User: The target is the damage-inducible protein DinB from Bacillaceae.

Target sequence: MNVLKEQYDWIMHTRKLLFHFCENVNQEDYVKEIDALGGNSMRALHQHAAECYFYWLGKVGLKDPDFSERPEQAKDVNDMRELFDTVDQLVIRFLDRFEGQEDEKISRTENVDNEENEFSVLWLYTHTSTHEFHHKGQIVWLARHLGYEPPDTDLITAADINRFSAYPEQR

Starting minibinder sequence: LSLEPLAKFNPAEYGELMEEFVETFEDFVDNGGSYADFDILLAAYKAFVAEFSGPEYADTVKELKKIMKEAEKEMMR

In silico complex, binder last:
């Protein structure tokens, strides 16, 4: 059994709650830039979370030149769902490629100092998945700031994740 | 993340390479510090450093490096 794939499955299910909520946010509010967050919007934070996966797993981890290109900019929640479908394909590809090699070190040299930085496969996966939760927290805070009442989008238990996934329109 | 670090630079000074750096930094800021915009900015920075490597440019390169280190840190947020 691949433990990281099971963990990622929980993350995907939890993410569905956030997407369902965002579908009910006015488009104007979804893209509204807020000065208190450096001009970020819910859309921009969502986009950045996806781009973290593309950069660290695609470009750095897999050394895939397709991920050196600027990714599609999602304009609305439907676009964002499609962008995260691409993220899921990338994450599964990454985890398959490095199965049993989670301690393998991957070098990144394209930085300001031209220094070789090494990252384990485990670190790259952990960074991107936890970074998504970091930005999810910001998105939820921003939605509250705009007057919405988002659901709990934190990771709790497998049973609770399945129950929350079954409540798309409750309340 | 702001354009304030650019306030001390004349974009026309040092010709096209400074103009490209300023433009790519503005894009990086405007897009919220994205990974892809950082890569473009990094290429512009390295092109500037490669061309303007003499001691008369050392203070300017040092200031650009400070800007780049902060941009790299912001990209990782």
């Amino acid at each position: 059994m691949n433990v990281l794939k099971e963990q990622y499955d929980w993350i995907m299910h939890t993410r569905k709650l956030l997407f369902h909520f965002c579908e009910n946010v006015n488009q104007e509010d979804y893209v509204k830039e807020i000065d208190a967050l450096g001009g970020n919007s819910m859309r921009a934070l969502h986009q950045h979370a996806a781009e973290c996966y593309f950069y660290w797993l695609g470009k750095v981890g897999l050394k895939d030149p397709d991920f050196s290109e600027r990714p599609e900019q999602a304009k609305d929640v439907n676009d964002m769902r499609e962008l995260f479908d691409t993220v899921d394909q990338l994450v599964i590809r990454f985890l398959d490629r490095f199965e049993g090699q989670e301690d393998e070190k991957i070098s990144r040299t394209e930085n300001v100092d031209n220094e070789e930085n090494e990252f384990s496969v485990l670190w790259l996966y952990t960074h991107t998945s936890t970074h998504e939760f970091h930005h999810k927290g910001q998105i939820v805070w921003l939605a509250r700031h705009l007057g919405y009442e988002p659901p709990d989008t934190d990771l709790i238990t497998a049973a609770d994740i399945n129950r929350f996934s079954a409540y798309p329109e409750q309340r | 993340l702001s354009l304030e670090p650019l306030a001390k630079f004349n974009p026309a000074e040092y010709g096209e390479l400074m103009e490209e750096f300023v433009e790519t930094f503005e894009d990086f800021v405007d897009n919220g510090g994205s990974y892809a915009d950082f890569d473009i900015l990094l290429a512009a920075y390295k092109a500037f450093v490669a061309e303007f490597s003499g001691p008369e440019y050392a203070d300017t390169v040092k200031e650009l490096k400070k800007i780049m280190k902060e941009a790299e840190k912001e990209m990782m947020r």

All structures and binding effects here are computed, not measured.

What affinity change is expected from mutating the binder's serine 34 to proline?

Model: A large predicted decrease. Ser34 sits in a binder loop and only grazes the target's Glu51, yet with proline the binder cannot be placed reliably. Proline restricts the backbone, which may disturb the neighbouring binder residue Tyr35, normally nestled against the target's His48, Glu51, Cys52, Tyr55 and Trp56. Serine stays.

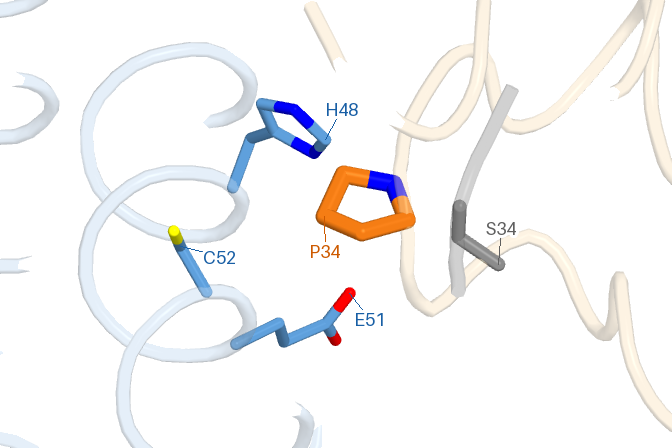
Serine 34 to proline, laid onto the earlier pose, with the old side chain gray, the new one orange and target His48, Glu51 and Cys52 blue. Dashes in these pictures mark polar contacts in a single prediction; the text goes by what most predictions agree on, which may be fewer bonds.

User: What does methionine 76 to glutamine do to binding?

Model: Predicted binding is essentially unchanged. Met76, in binder helix 3, rests against the target's Trp56. The more polar glutamine only brushes target Trp56 and His131, while binder Asn31 gains packing and a hydrogen bond with target Arg70, possibly compensating. The mutation is not kept.

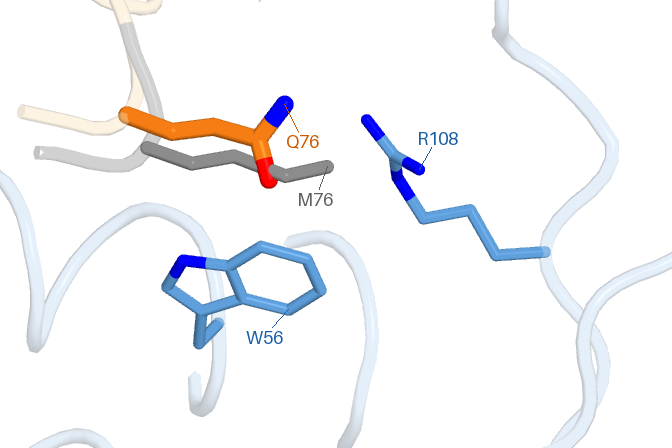
Methionine 76 to glutamine, with target Trp56 and Arg108.

User: How does a variant combining alanine 36 to glutamine, phenylalanine 38 to leucine and lysine 46 to aspartate compare with the best design so far?

Model: It falls far short in predicted affinity and is dropped. All three positions are in binder helix 2. Gln36 keeps alanine's contact with target Arg70 and adds Glu69, while Leu38 loses a faint touch on target Val112. Asp46 gives up lysine's hydrogen bonds to the target's Asn114 and Asn111 backbone, plausibly because it is short and acidic. Binder Glu72 also loses its salt bridge to target Arg108. No single mutation can be blamed.

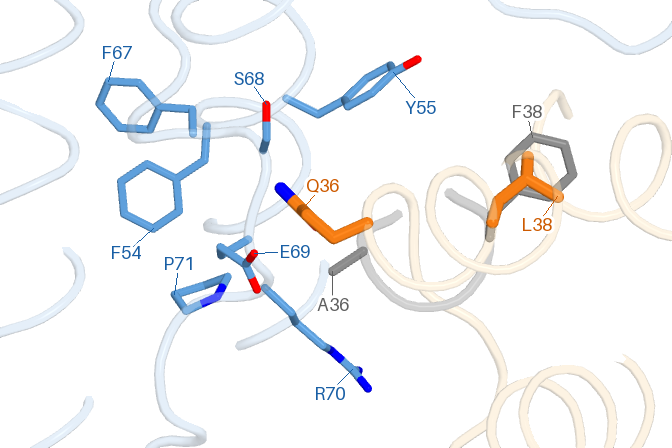
Alanine 36 to glutamine and phenylalanine 38 to leucine, with target residues including Tyr55, Glu69 and Arg70.

User: Any binding benefit from methionine 68 to alanine?

Model: Yes, a predicted benefit. This helix 3 position lies against target Val112 with either side chain, but with alanine, binder Phe38 settles against that valine too. Removing bulk may let the surrounding side chains fit more closely around it. Ala68 is carried forward.

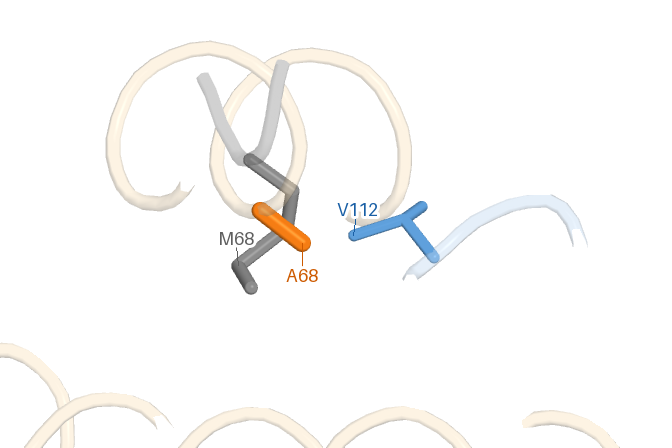
Methionine 68 to alanine, with target Val112.

User: With Ala68 in the binder, does methionine 76 to glutamine enhance binding?

Model: No, modelled binding stays about the same. Methionine's packing against target Trp56 gives way to glancing contacts with Trp56 and His131. No compensating contact appears this time, suggesting that the packing contributes little. Methionine remains.

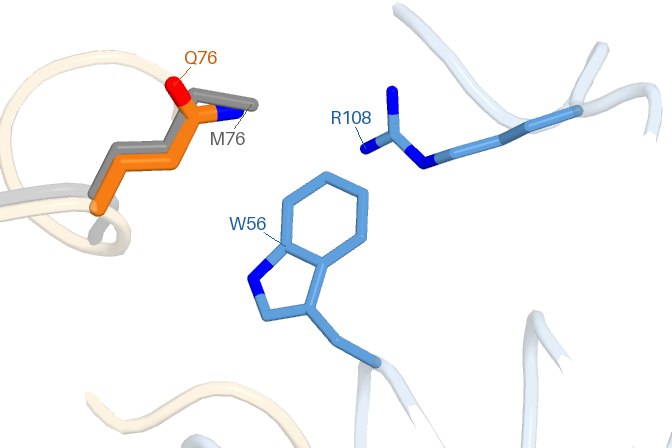
Methionine 76 to glutamine, beside target Trp56 and Arg108.

User: Would lysine 65 to histidine tighten or loosen the grip on the target?

Model: It is predicted to tighten it. Lys65, in binder helix 3, touches target Val112 and forms a salt bridge with Asp113. Histidine makes just a hydrogen bond to that aspartate, and the bridge between binder Glu72 and target Arg108 disappears. These contacts do not explain the gain. His65 joins Ala68 in the best design so far.

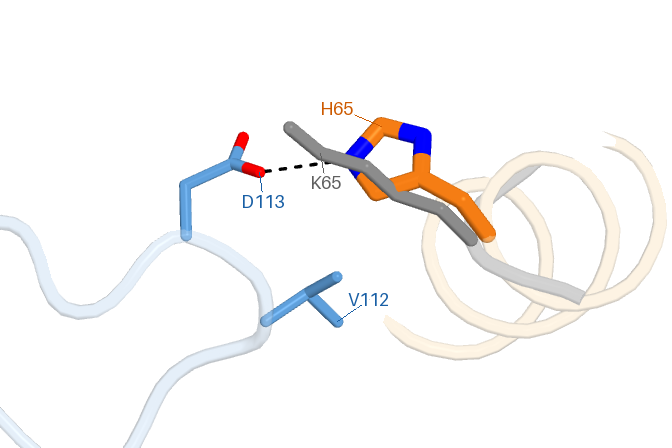
Lysine 65 to histidine, with target Val112 and Asp113.

User: What is the expected affinity change for tyrosine 45 to valine?

Model: A steep drop is expected. Tyr45, in binder helix 2, leans on target Val112, and the variant has no dependable bound structure. Valine is much shorter and less suited to a helix, so it may both lose that contact and weaken the binder's fold. Tyrosine is retained.

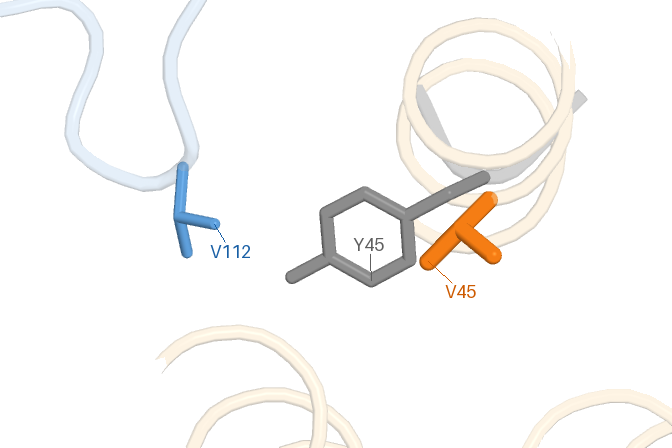
Tyrosine 45 to valine, with target Val112.

User: Now that the binder carries His65, what consequence does methionine 76 to glutamine have?

Model: None to speak of in computed binding. Here glutamine lies against target Trp56 as methionine does, perhaps because the two are similar in length. The binder keeps Met76.

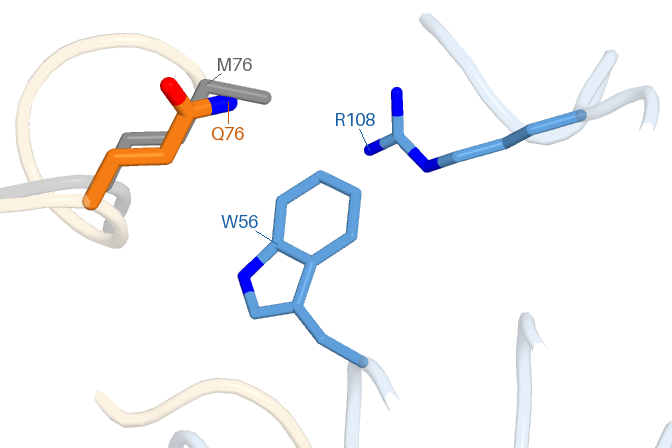
Methionine 76 to glutamine, shown with target Trp56 and Arg108.

User: How does the proline 11 to leucine variant compare with the best design so far?

Model: It matches it closely in predicted affinity. Position 11 is in a binder loop, and neither residue makes lasting contact with the target, which probably explains the indifference. Proline stays.

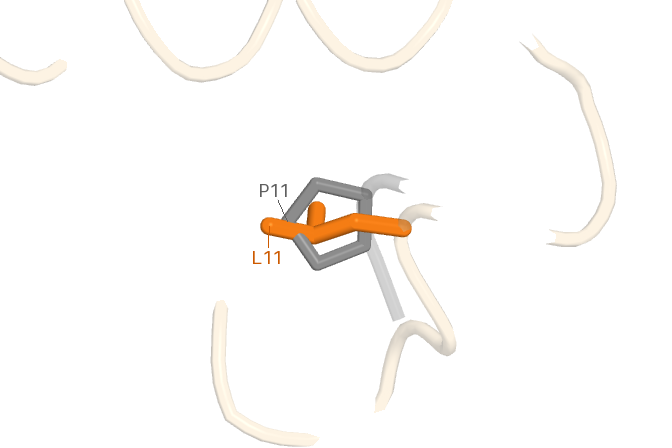
Proline 11 to leucine, with no target residue near enough to draw.

User: Is there any benefit from alanine 36 to threonine?

Model: None; it is a large predicted liability. Binder Ala36 sits against target Arg70, whereas threonine hydrogen-bonds to target Glu69 through both side chain and backbone. The binder shifts, and its Gly33 and Ser34 gain hydrogen bonds too. However, its Tyr35 leaves the target's His48, Glu51 and Cys52 and picks up Lys59. The new bonds apparently cannot repay the cost of unseating that ring, so alanine remains.

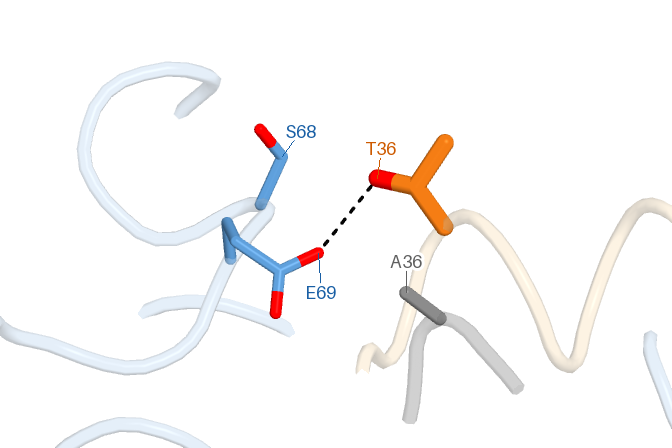
Alanine 36 to threonine, with the old binder laid onto the new pose beside target Ser68 and Glu69.

User: Does combining serine 34 to glycine, threonine 60 to isoleucine and arginine 77 to lysine enhance binding?

Model: Yes, predicted binding improves, and all three are carried forward. Gly34 still skims target Glu51 but loses serine's light touch on Arg70, which binder Asn31 now meets. Position 60, in helix 3, has no persistent target contact either way. At the binder's tip, the backbone of residue 77 already hydrogen-bonds to target His131 and His135, and with lysine it reaches His48 too. That bond or glycine's flexibility may help, but no variant separates the contributions.

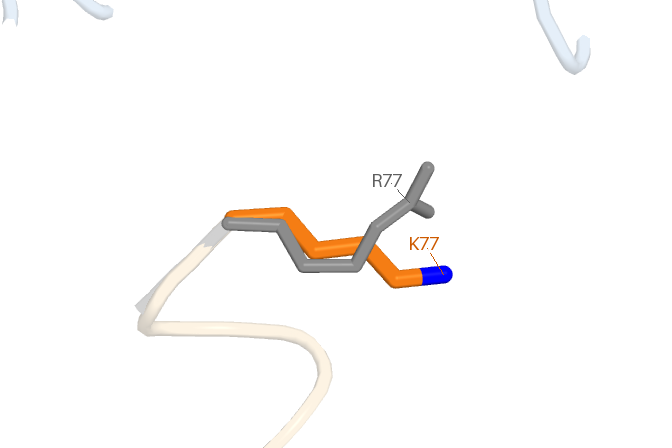
Arginine 77 to lysine, with no target residue drawn.

User: Would glutamate 72 to tyrosine tighten or loosen the grip?

Model: Loosen it greatly, by the prediction. Glu72, in binder helix 3, lies against target Val112 and hydrogen-bonds to its backbone. Tyrosine trades both contacts for a hydrogen bond to target Arg108. A carboxylate is well suited to accepting a backbone hydrogen bond, and the bulky ring probably cannot reproduce that geometry. Glutamate is kept.

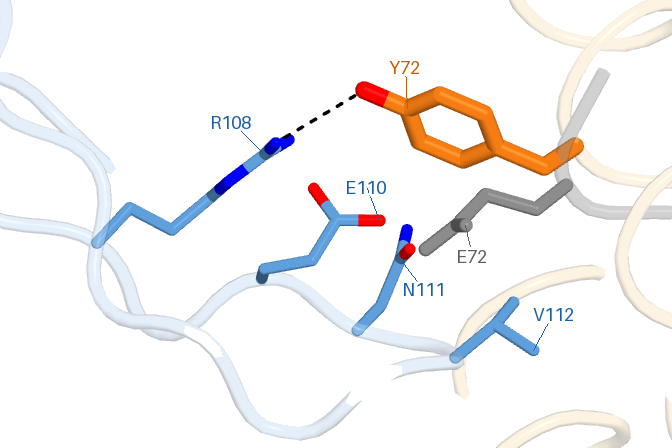
Glutamate 72 to tyrosine, with target Arg108, Glu110, Asn111 and Val112.

User: What change in affinity is expected from alanine 68 to glycine?

Model: A predicted decrease. Alanine's methyl group meets target Val112, while glycine hardly reaches it and may also destabilize helix 3. Since methionine also fares worse than alanine, the position seems to suit a side chain that is small but still present. Ala68 stays.

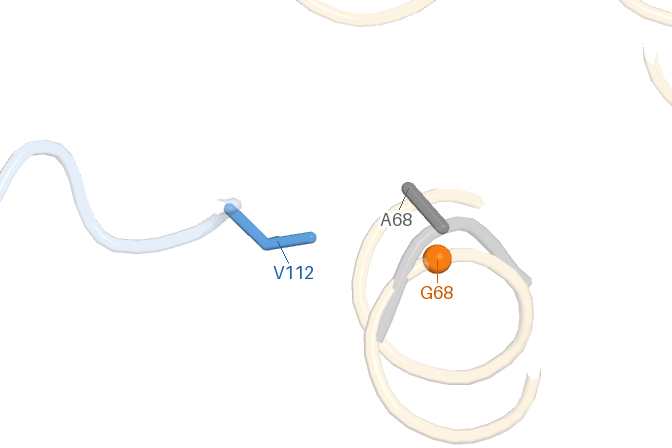
Alanine 68 to glycine, with target Val112.

User: How does a variant with asparagine 31 to tyrosine, leucine 42 to histidine and lysine 46 to serine measure up to the best design so far?

Model: Its computed affinity is far lower, and it is set aside. Tyr31, in helix 1, contacts target Arg70 as asparagine does. In helix 2, Leu42 covers the target's Glu110, Asn111 and Val112, and histidine loses the valine. His42 takes over the hydrogen bonds that binder Lys46 makes to the target's Asn111 backbone and Asn114, while the short Ser46 scarcely reaches Asn114. Losing nonpolar cover on the valine may matter, though the mutations are not tested separately.

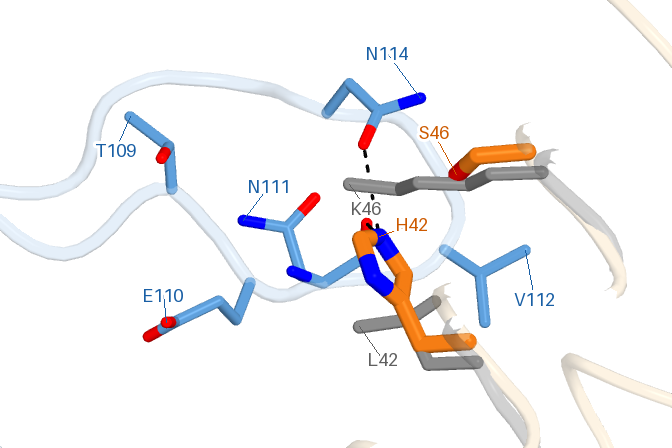
Leucine 42 to histidine and lysine 46 to serine, with target Thr109, Glu110, Asn111, Val112 and Asn114.

User: Any gain from leucine 42 to proline?

Model: No, it is predicted to be a severe liability. Leucine spans the target's Glu110 to Val112, whereas the proline variant has no convincing placement. Proline lacks the backbone hydrogen that a helix needs, so it probably distorts helix 2 as well as removing leucine's reach. Leucine remains.

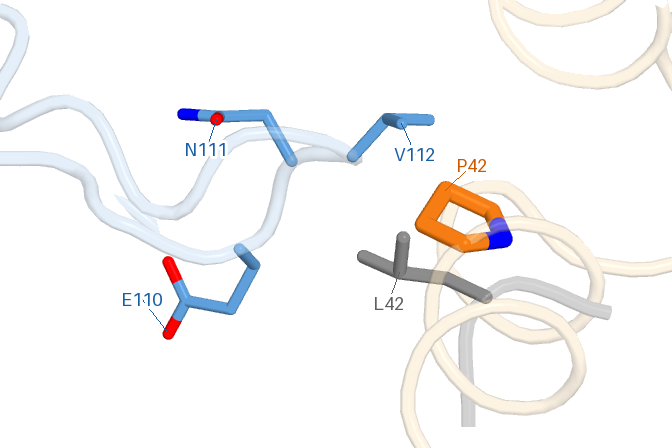
Leucine 42 to proline, with target Glu110, Asn111 and Val112.

User: Does aspartate 39 to threonine enhance binding?

Model: No, it reduces modelled binding. Asp39, in binder helix 2, forms a salt bridge with target Lys59. Neutral threonine offers only a hydrogen bond, and binder Tyr35 loses its packing against target Trp56. The charge pair may both attract the target and steady the nearby ring. Aspartate is retained.

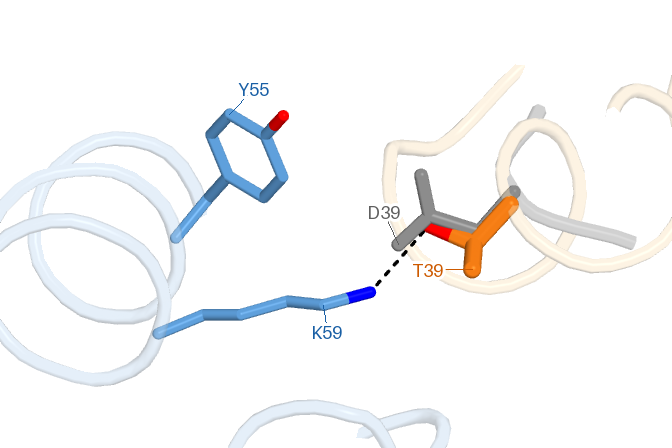
Aspartate 39 to threonine, with target Tyr55 and Lys59.

User: Would tyrosine 35 to valine, alanine 36 to aspartate and methionine 76 to aspartate together tighten or loosen the grip?

Model: They are expected to loosen it sharply, and none is kept. No trustworthy bound structure emerges, so only the old contacts offer clues. Valine lacks the ring and hydroxyl with which binder Tyr35 covers the target helix and hydrogen-bonds to Trp56. The aspartates put charges where nonpolar side chains meet target Arg70 and Trp56. Any of these could contribute.

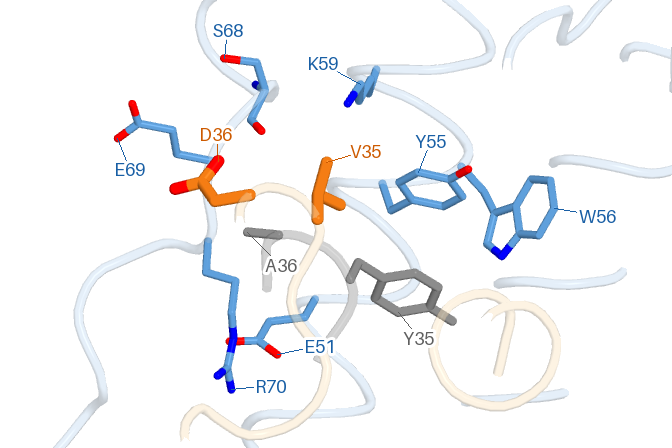
Tyrosine 35 to valine and alanine 36 to aspartate, with target residues including Glu51, Tyr55, Trp56 and Arg70.

User: Which design is best overall?

Model: The one carrying serine 34 to glycine, threonine 60 to isoleucine, lysine 65 to histidine, methionine 68 to alanine and arginine 77 to lysine. It is predicted to bind far better than the starting design, and its interface is modelled with confidence.

Final sequence: LSLEPLAKFNPAEYGELMEEFVETFEDFVDNGGGYADFDILLAAYKAFVAEFSGPEYADIVKELHKIAKEAEKEMMK

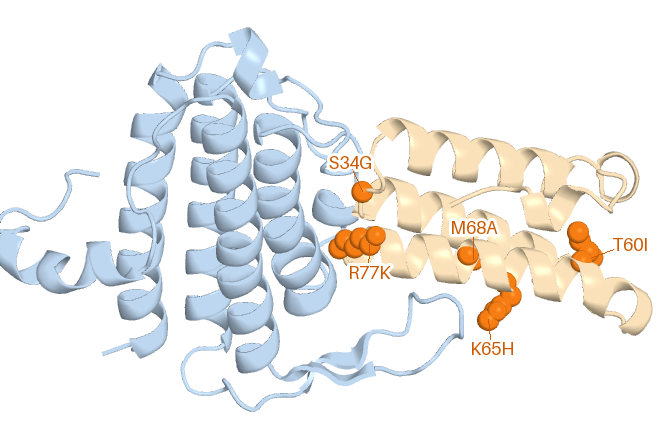
The final complex, with the target pale blue, the binder pale orange and side chains that differ from the start as orange spheres.

User: What does this target want from a binder?

Model: The predictions favor a close fit around the target's loop residue Val112, supplied by the binder's aromatic Phe38 and Tyr45, nonpolar Leu42 and small Ala68. Polar binder residues hold the same loop: Glu72 and Lys46 bond to its backbone, while His65 and Lys69 engage its Asp113.

They also favor binder Tyr35 seated on the target helix from His48 to Trp56, with a small alanine at 36 and acidic Asp37 and Asp39 paired with target Arg70 and Lys59. The backbone of binder Lys77 meets the target's histidines. Binder position 76 accepts methionine or glutamine, and position 11 proline or leucine.

The predictions argue against proline at binder positions 34 or 42, threonine at 36 or 39, valine at 45, methionine or glycine at 68, and tyrosine at 72. They favor preserving the fit at binder Tyr35 and target Val112 over adding hydrogen bonds that disturb it.